# Designing a minibinder against BasR

The target is BasR, a transcriptional regulatory protein from Pseudomonadota. Its binding site is mostly helical, bordered by strands and loops, and mixes nonpolar, polar and charged side chains.

Target sequence: MYLLLVEDDLGLGNVLLKILSRTYRVDWVRNLASAKSHFQAAQYDLILLDLGLPDGDGIDWLLQLRRENADQPILILSARDGLDDRVQGLDTGADDYIVKPFEPEELQARIRVLLRRHQGRQQEICEYGGLSYDQKLDQFYLRGDALNLPQKEAQLLLMLLQSAGNKVHRERLLQRIYGLVNDSESNTLDVHIYALRKIIGKERIETVRGFGYRLVKR

Starting binder: SERELKERLVRLIEAYQGGARDFDKAEVEEFYRYFKANYDPGDENDDPVRNILELLEKILKLLQ

Folding the sequences together gives this model.
Amino acid sequence: MYLLLVEDDLGLGNVLLKILSRTYRVDWVRNLASAKSHFQAAQYDLILLDLGLPDGDGIDWLLQLRRENADQPILILSARDGLDDRVQGLDTGADDYIVKPFEPEELQARIRVLLRRHQGRQQEICEYGGLSYDQKLDQFYLRGDALNLPQKEAQLLLMLLQSAGNKVHRERLLQRIYGLVNDSESNTLDVHIYALRKIIGKERIETVRGFGYRLVKR
Amino acid sequence: SERELKERLVRLIEAYQGGARDFDKAEVEEFYRYFKANYDPGDENDDPVRNILELLEKILKLLQ
């Protein structure tokens, strides 16, 4: 797996390069011009994108990439005061974000989830615990029987299914179904999880206390 | 219908989170009775139901 790290801070950039290079091939660049050049010259599996770059706004490049149908996972590295309406309130096309300062283990966990999701989206069929999704037919199944879901519940189930039994944070589930998250503890997610559990069975979705949800095999 | 109930409840929650405090007490009581009847406190996976009930209780106290 090949990562493009776009980060102008030498201290953070060196730390991230050292840690991530244990598992991944990593190119580190410090500005948008270099990021664009490297992206044109190589095939990356994921981009780590800092917004505060010396030669422009990382969001503008992200929007350009999505208009050009680039589908690589993009993980935004955001300062707390940079977690503004453009990141949270706009449909930017970013796959995830992490707020500085962050723990290296948290960053690595988010990278693993995004890479697994991207690999799962390339498969025609996703399966876990008797649940499956056929991407060509846009059809869910439960133990082989066709399963029809309202839009929000379908979006939640797909995200949980693509995570292959790994836990998914509440905030990520909310972003998926609403795009804009004002409050990571919004009770609207509780309503949709309740509805989804009623459709597929309570035992198939486990609450991860203080975090979110995951599918379990039943 | 349960689909209609779900849509109404989502709108109520969104309004509350947006700062609204003027709600139809009878409607909030309808939601409370529905989820109270469906709540199993011995089930570890019923915390979405518990969370919804706690919110509805808070709203009902505001309407007293």

The binder has 64 residues, so every residue numbered 150 or higher belongs to the target. All structures and changes in binding described here are computational predictions, not observations. Each round is compared with the baseline, the best design so far.

## I13T

I13, in the binder's first helix, rests against target N187 and T188. How does a smaller, polar threonine fare?

It ranks worse and is dropped. T13 still touches N187 and now hydrogen-bonds to T188, but that bond apparently does not replace isoleucine's fit.

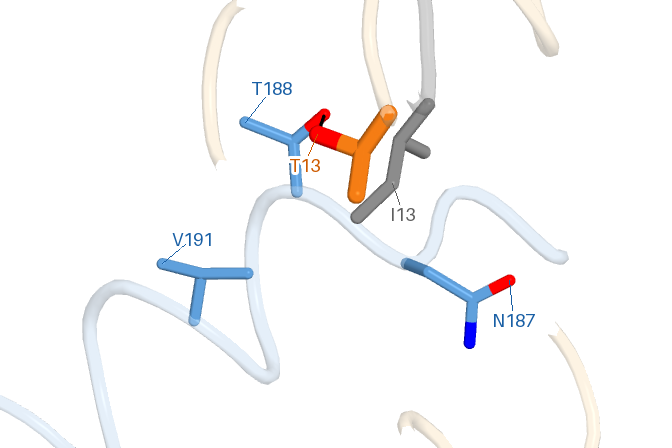
I13T beside N187, T188 and V191, with the old side chain gray, the new one orange and target residues blue. Here and below, any dashes link polar atoms that lie close in one sampled model; the discussion ignores those that don't recur across predictions.

## D43Q and I52W

Loop residue D43 forms a salt bridge with K202, while I52 in helix 3 lies against D190 and V191. What follows from neutralizing one and enlarging the other?

The pair ranks far worse, so the baseline stays. The variant cannot be placed reliably on the target. Lost charge pairing or crowding by tryptophan could be responsible.

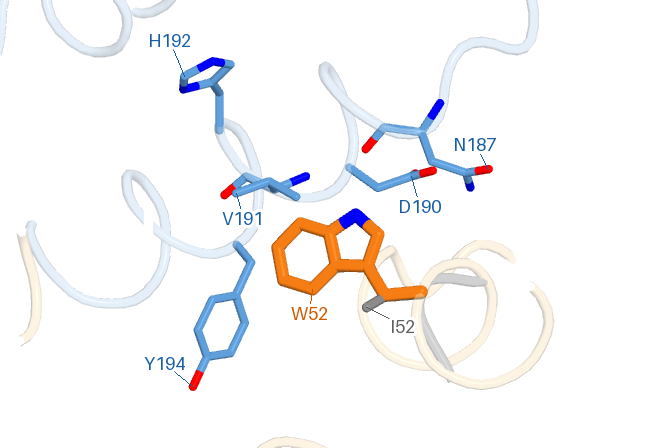
I52W laid onto the earlier design's pose, near target D190, V191 and Y194.

## N45W

From the binder's loop, N45 hydrogen-bonds to R197 and the backbone of I205 and T207. How does tryptophan compare?

The design ranks worse and is set aside. W45 lies against E203, I205 and E206, but hydrogen-bonds only through its backbone. Asparagine's small amide probably suits these polar partners better.

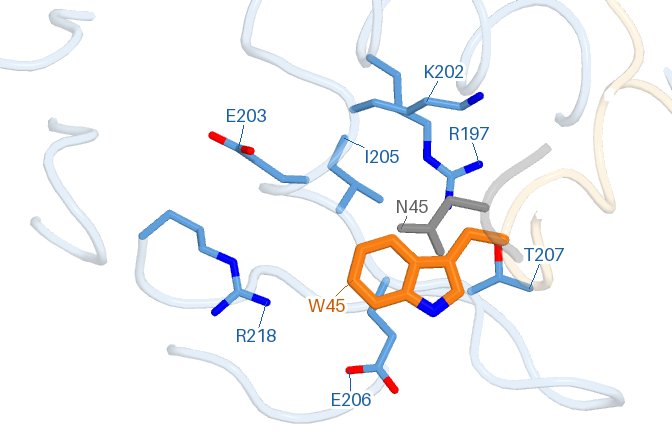
N45W among target R197, E203, I205, E206 and T207.

## E2D and D46W

E2 in helix 1 and D46 in the loop form salt bridges with K198 and K202, respectively. What happens when the first shortens and the second becomes aromatic?

Together they rank worse, and neither is kept. D2 hardly reaches K198, and W46 leans on Y194 and K202. Losing both salt bridges likely outweighs the added packing.

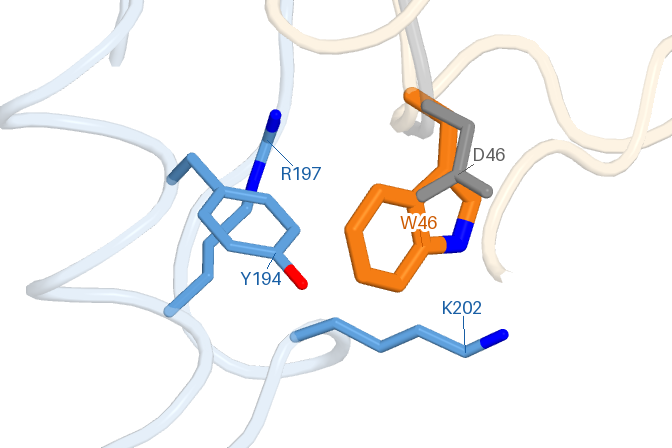
D46W near target Y194, R197 and K202.

## N51H

N51 in helix 3 touches D190 and hydrogen-bonds to it. What does histidine do here?

It ranks worse, leaving asparagine in place. H51 makes the same kinds of contact with D190, so the contacts do not explain the result.

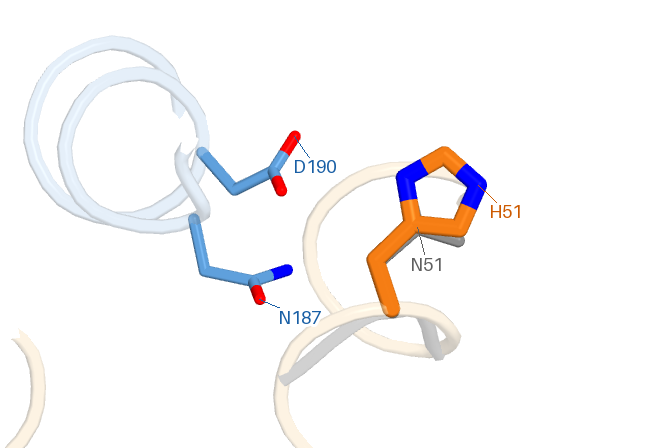
N51H beside target N187 and D190.

## R3Q and Q17E

In helix 1, R3 has no steady partner on the target, and Q17 hydrogen-bonds to S186. Both mutations make the binder more negative; how does it rank?

It ranks better and becomes the baseline. Q3 only grazes P150, while E17 keeps the S186 bond, settles against that residue and hydrogen-bonds to the backbone of N187. A carboxylate suits the backbone amides at the start of a helix, a plausible benefit, though neither mutation is tested alone.

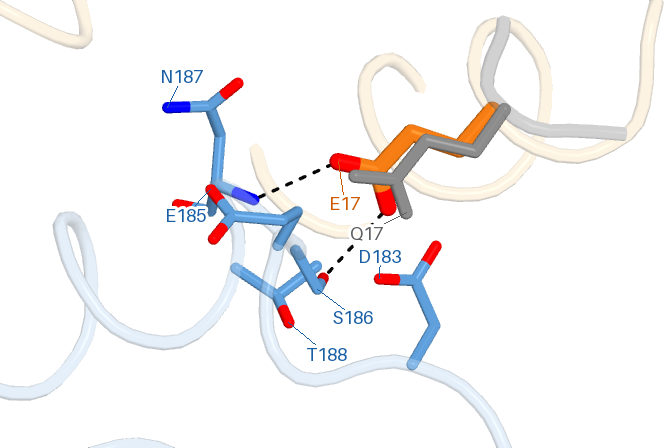
Q17E near target S186, N187 and T188.

## E14Q

E14 in helix 1 only brushes Y178 and T188. Does removing its charge matter?

The mutation ranks better and joins the baseline. Q14 touches the same residues just as lightly, leaving the gain unexplained by contacts.

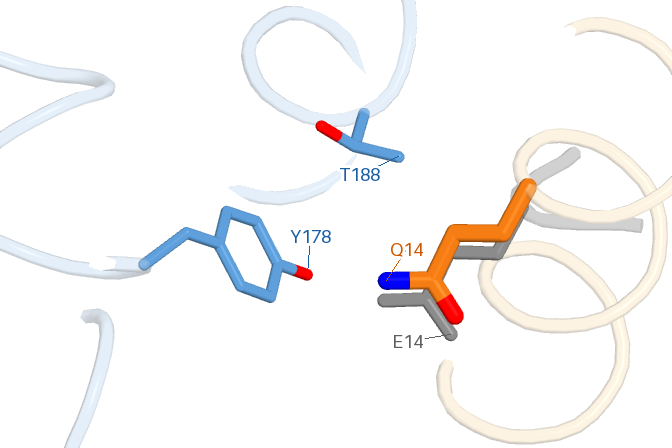
E14Q beside target Y178 and T188.

## I13A

Binder I13 still sits against N187 and T188. What comes of trimming it to a methyl group?

Alanine ranks worse and is not kept. A13 reaches N187 but loses T188. As with threonine, a smaller side chain seems to fill this spot less well.

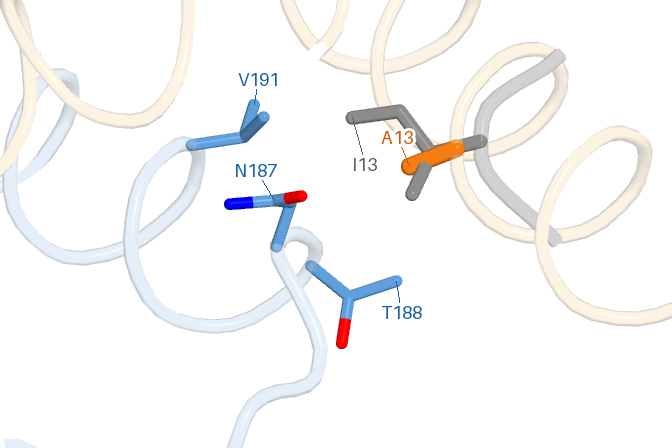
I13A near target N187, T188 and V191.

## V49T and N51G

In helix 3, V49 rests on Y194 and N51 hydrogen-bonds to D190. How do threonine and glycine fare in their places?

This variant ranks worse and is discarded. T49 scarcely meets Y194, G51 loses the D190 bond, and the Y34–Y194 bond and D46–K202 bridge also disappear. These losses may contribute, as may glycine's tendency to loosen helices.

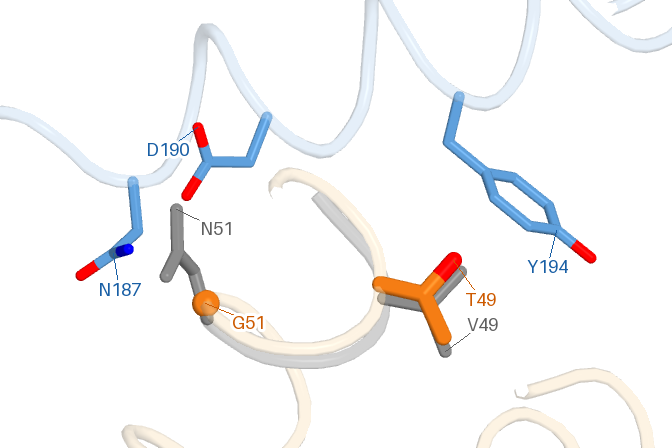
V49T and N51G with target N187, D190 and Y194.

## Q14G and E44R

Q14 lightly touches Y178 and T188, and loop residue E44 grazes T207. What if the first loses its side chain and the second reverses its charge?

The result ranks worse, and the baseline holds. R44 gains a salt bridge with E206 and a bond to the T207 backbone, while G14 only brushes T188. Glycine may destabilize helix 1, but the two effects cannot be separated.

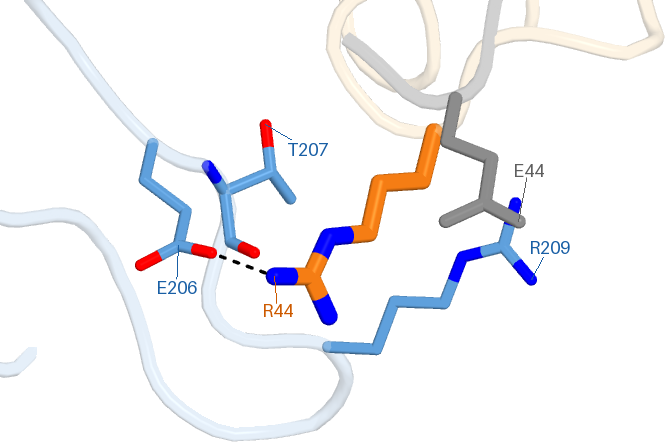
E44R near target E206, T207 and R209.

## P48Y

P48, near the start of helix 3, nestles against D190 and I193. How does tyrosine do there?

It ranks far worse, so proline stays. Y48 adds contacts with Y194 and R197, but binder N45 loses its packing and side-chain bond with R197. The large ring may crowd that arrangement.

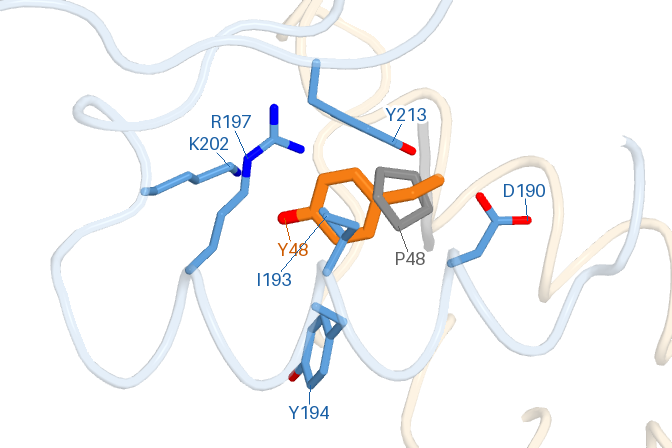
P48Y among target D190, I193, Y194 and R197.

## P48D

The same proline, against D190 and I193, now becomes aspartate. What is the effect?

Aspartate ranks better and is carried forward. D48 keeps both contacts, touches Y194, hydrogen-bonds to its backbone and forms a salt bridge with R197. A compact acid probably complements the arginine without tyrosine's bulk.

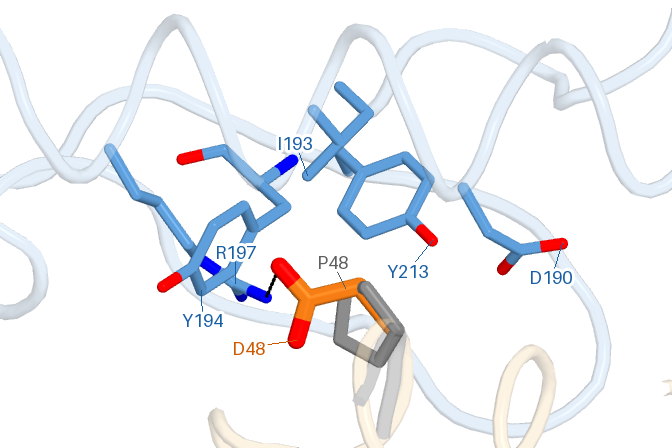
P48D among target D190, I193, Y194 and R197.

## K6N and I13Y

In helix 1, K6 forms a salt bridge with E153, and I13 contacts N187 and T188. Where do asparagine and tyrosine leave the design?

It ranks far worse, and both are dropped. N6 trades E153 for V191 and A195, Y13 adds V191, and binder E17 loses its bonds to S186 and N187. The missing bridge, displacement by tyrosine, or both may be the cause.

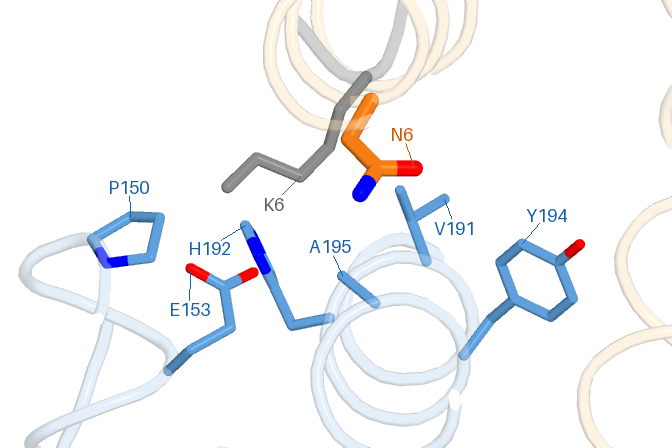
K6N near target E153, V191 and A195.

## V10G and Y34F

V10 in helix 1 lies against V191, while Y34 in helix 2 hydrogen-bonds to Y194 and K198. What happens without valine's side chain and tyrosine's hydroxyl?

The combination ranks far worse and is rejected. G10 loses V191, F34 touches Y194 without either bond, and the K6–E153 bridge disappears. Lost packing, lost polar contacts and a more flexible helix could all contribute.

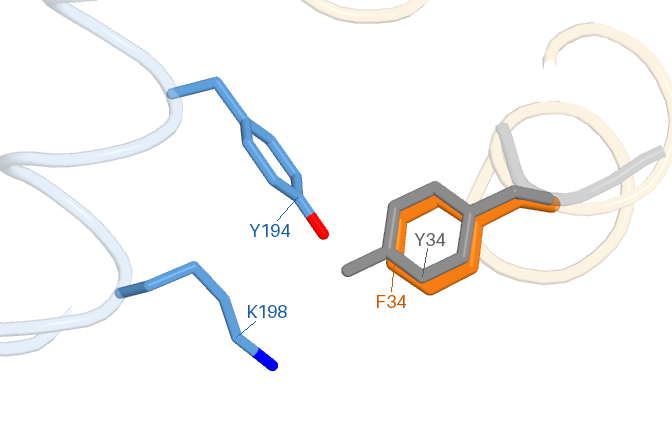
Y34F beside target Y194 and K198.

## Q3N

Binder Q3 makes only glancing contact with P150. Does a shorter amide change anything?

The design ranks about the same, and Q3 remains. N3 also just skims P150, suggesting that amide length matters little here.

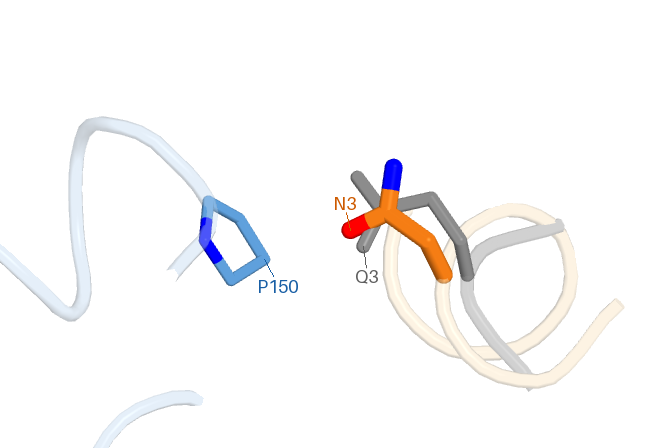
Q3N beside target P150.

## D47N

D47 in helix 3 forms a salt bridge with R197 and hydrogen-bonds to T207 and Y213, but sits near the like-charged D190. How does its neutral counterpart rank?

It ranks about level with the baseline, which is retained. N47 hydrogen-bonds to R197, T207 and Y213. Relief from repulsion may offset the lost bridge.

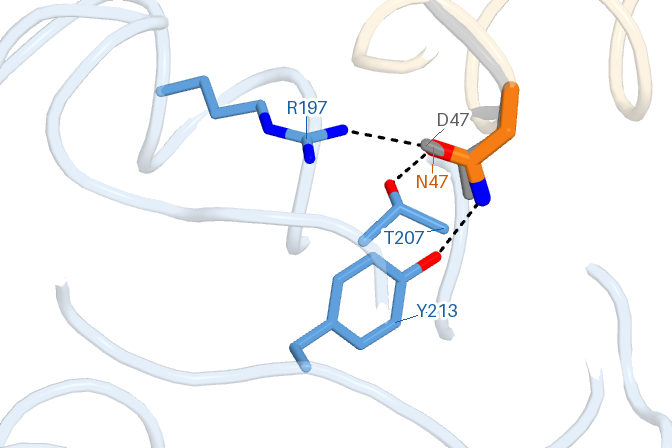
D47N with target R197, T207 and Y213.

## V49I

Binder V49 leans on Y194. What does an extra carbon do?

The ranking is essentially unchanged, so valine stays. I49 also rests on Y194, whose ring seems to accept either nonpolar side chain.

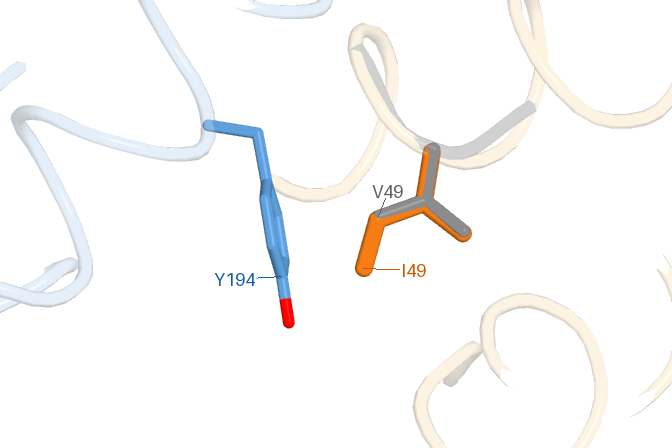
V49I beside target Y194.

## The design with R3Q, E14Q, Q17E and P48D

The best design carries these four mutations. It ranks far better than the start, and its interface is predicted with confidence.

Final binder: SEQELKERLVRLIQAYEGGARDFDKAEVEEFYRYFKANYDPGDENDDDVRNILELLEKILKLLQ

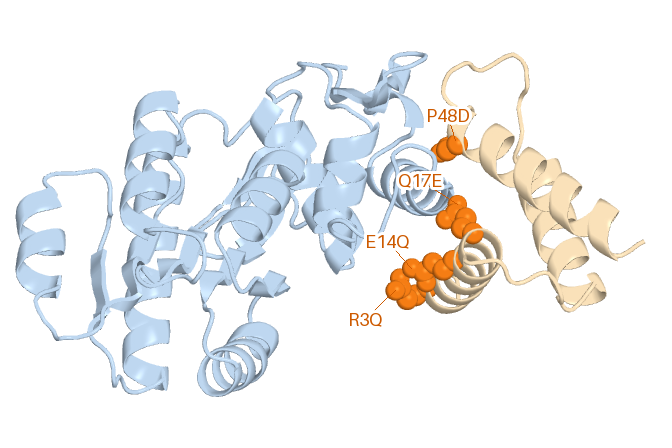
The final complex, with the target pale blue, the binder pale orange and side chains that differ from the start as orange spheres.

## What BasR wants from a binder

The predictions favor medium-sized nonpolar side chains along the target helix: L9, V10 and I52 against V191, I13 against N187 and T188, and valine or isoleucine at position 49 against Y194. The aromatic Y34 and F35 also meet Y194.

Around this core, they favor matched polar groups. Acids at binder positions 2, 43 and 46 face K198 and K202, K6 faces E153, and aspartate at 48 pairs with R197. Asparagine is preferred at 45 and 51, and glutamine at 14, while 47 accepts aspartate or asparagine. E17 bonds to S186 and N187, although its predicted benefit is seen only alongside Q3.

The predictions disfavor shrinking I13 or placing bulky aromatics at 45 or 48. Paired mutations also caution, less conclusively, against large rings at 13, 46 and 52, glycine within helices, and removing salt bridges to the target's lysines or Y34's hydroxyl.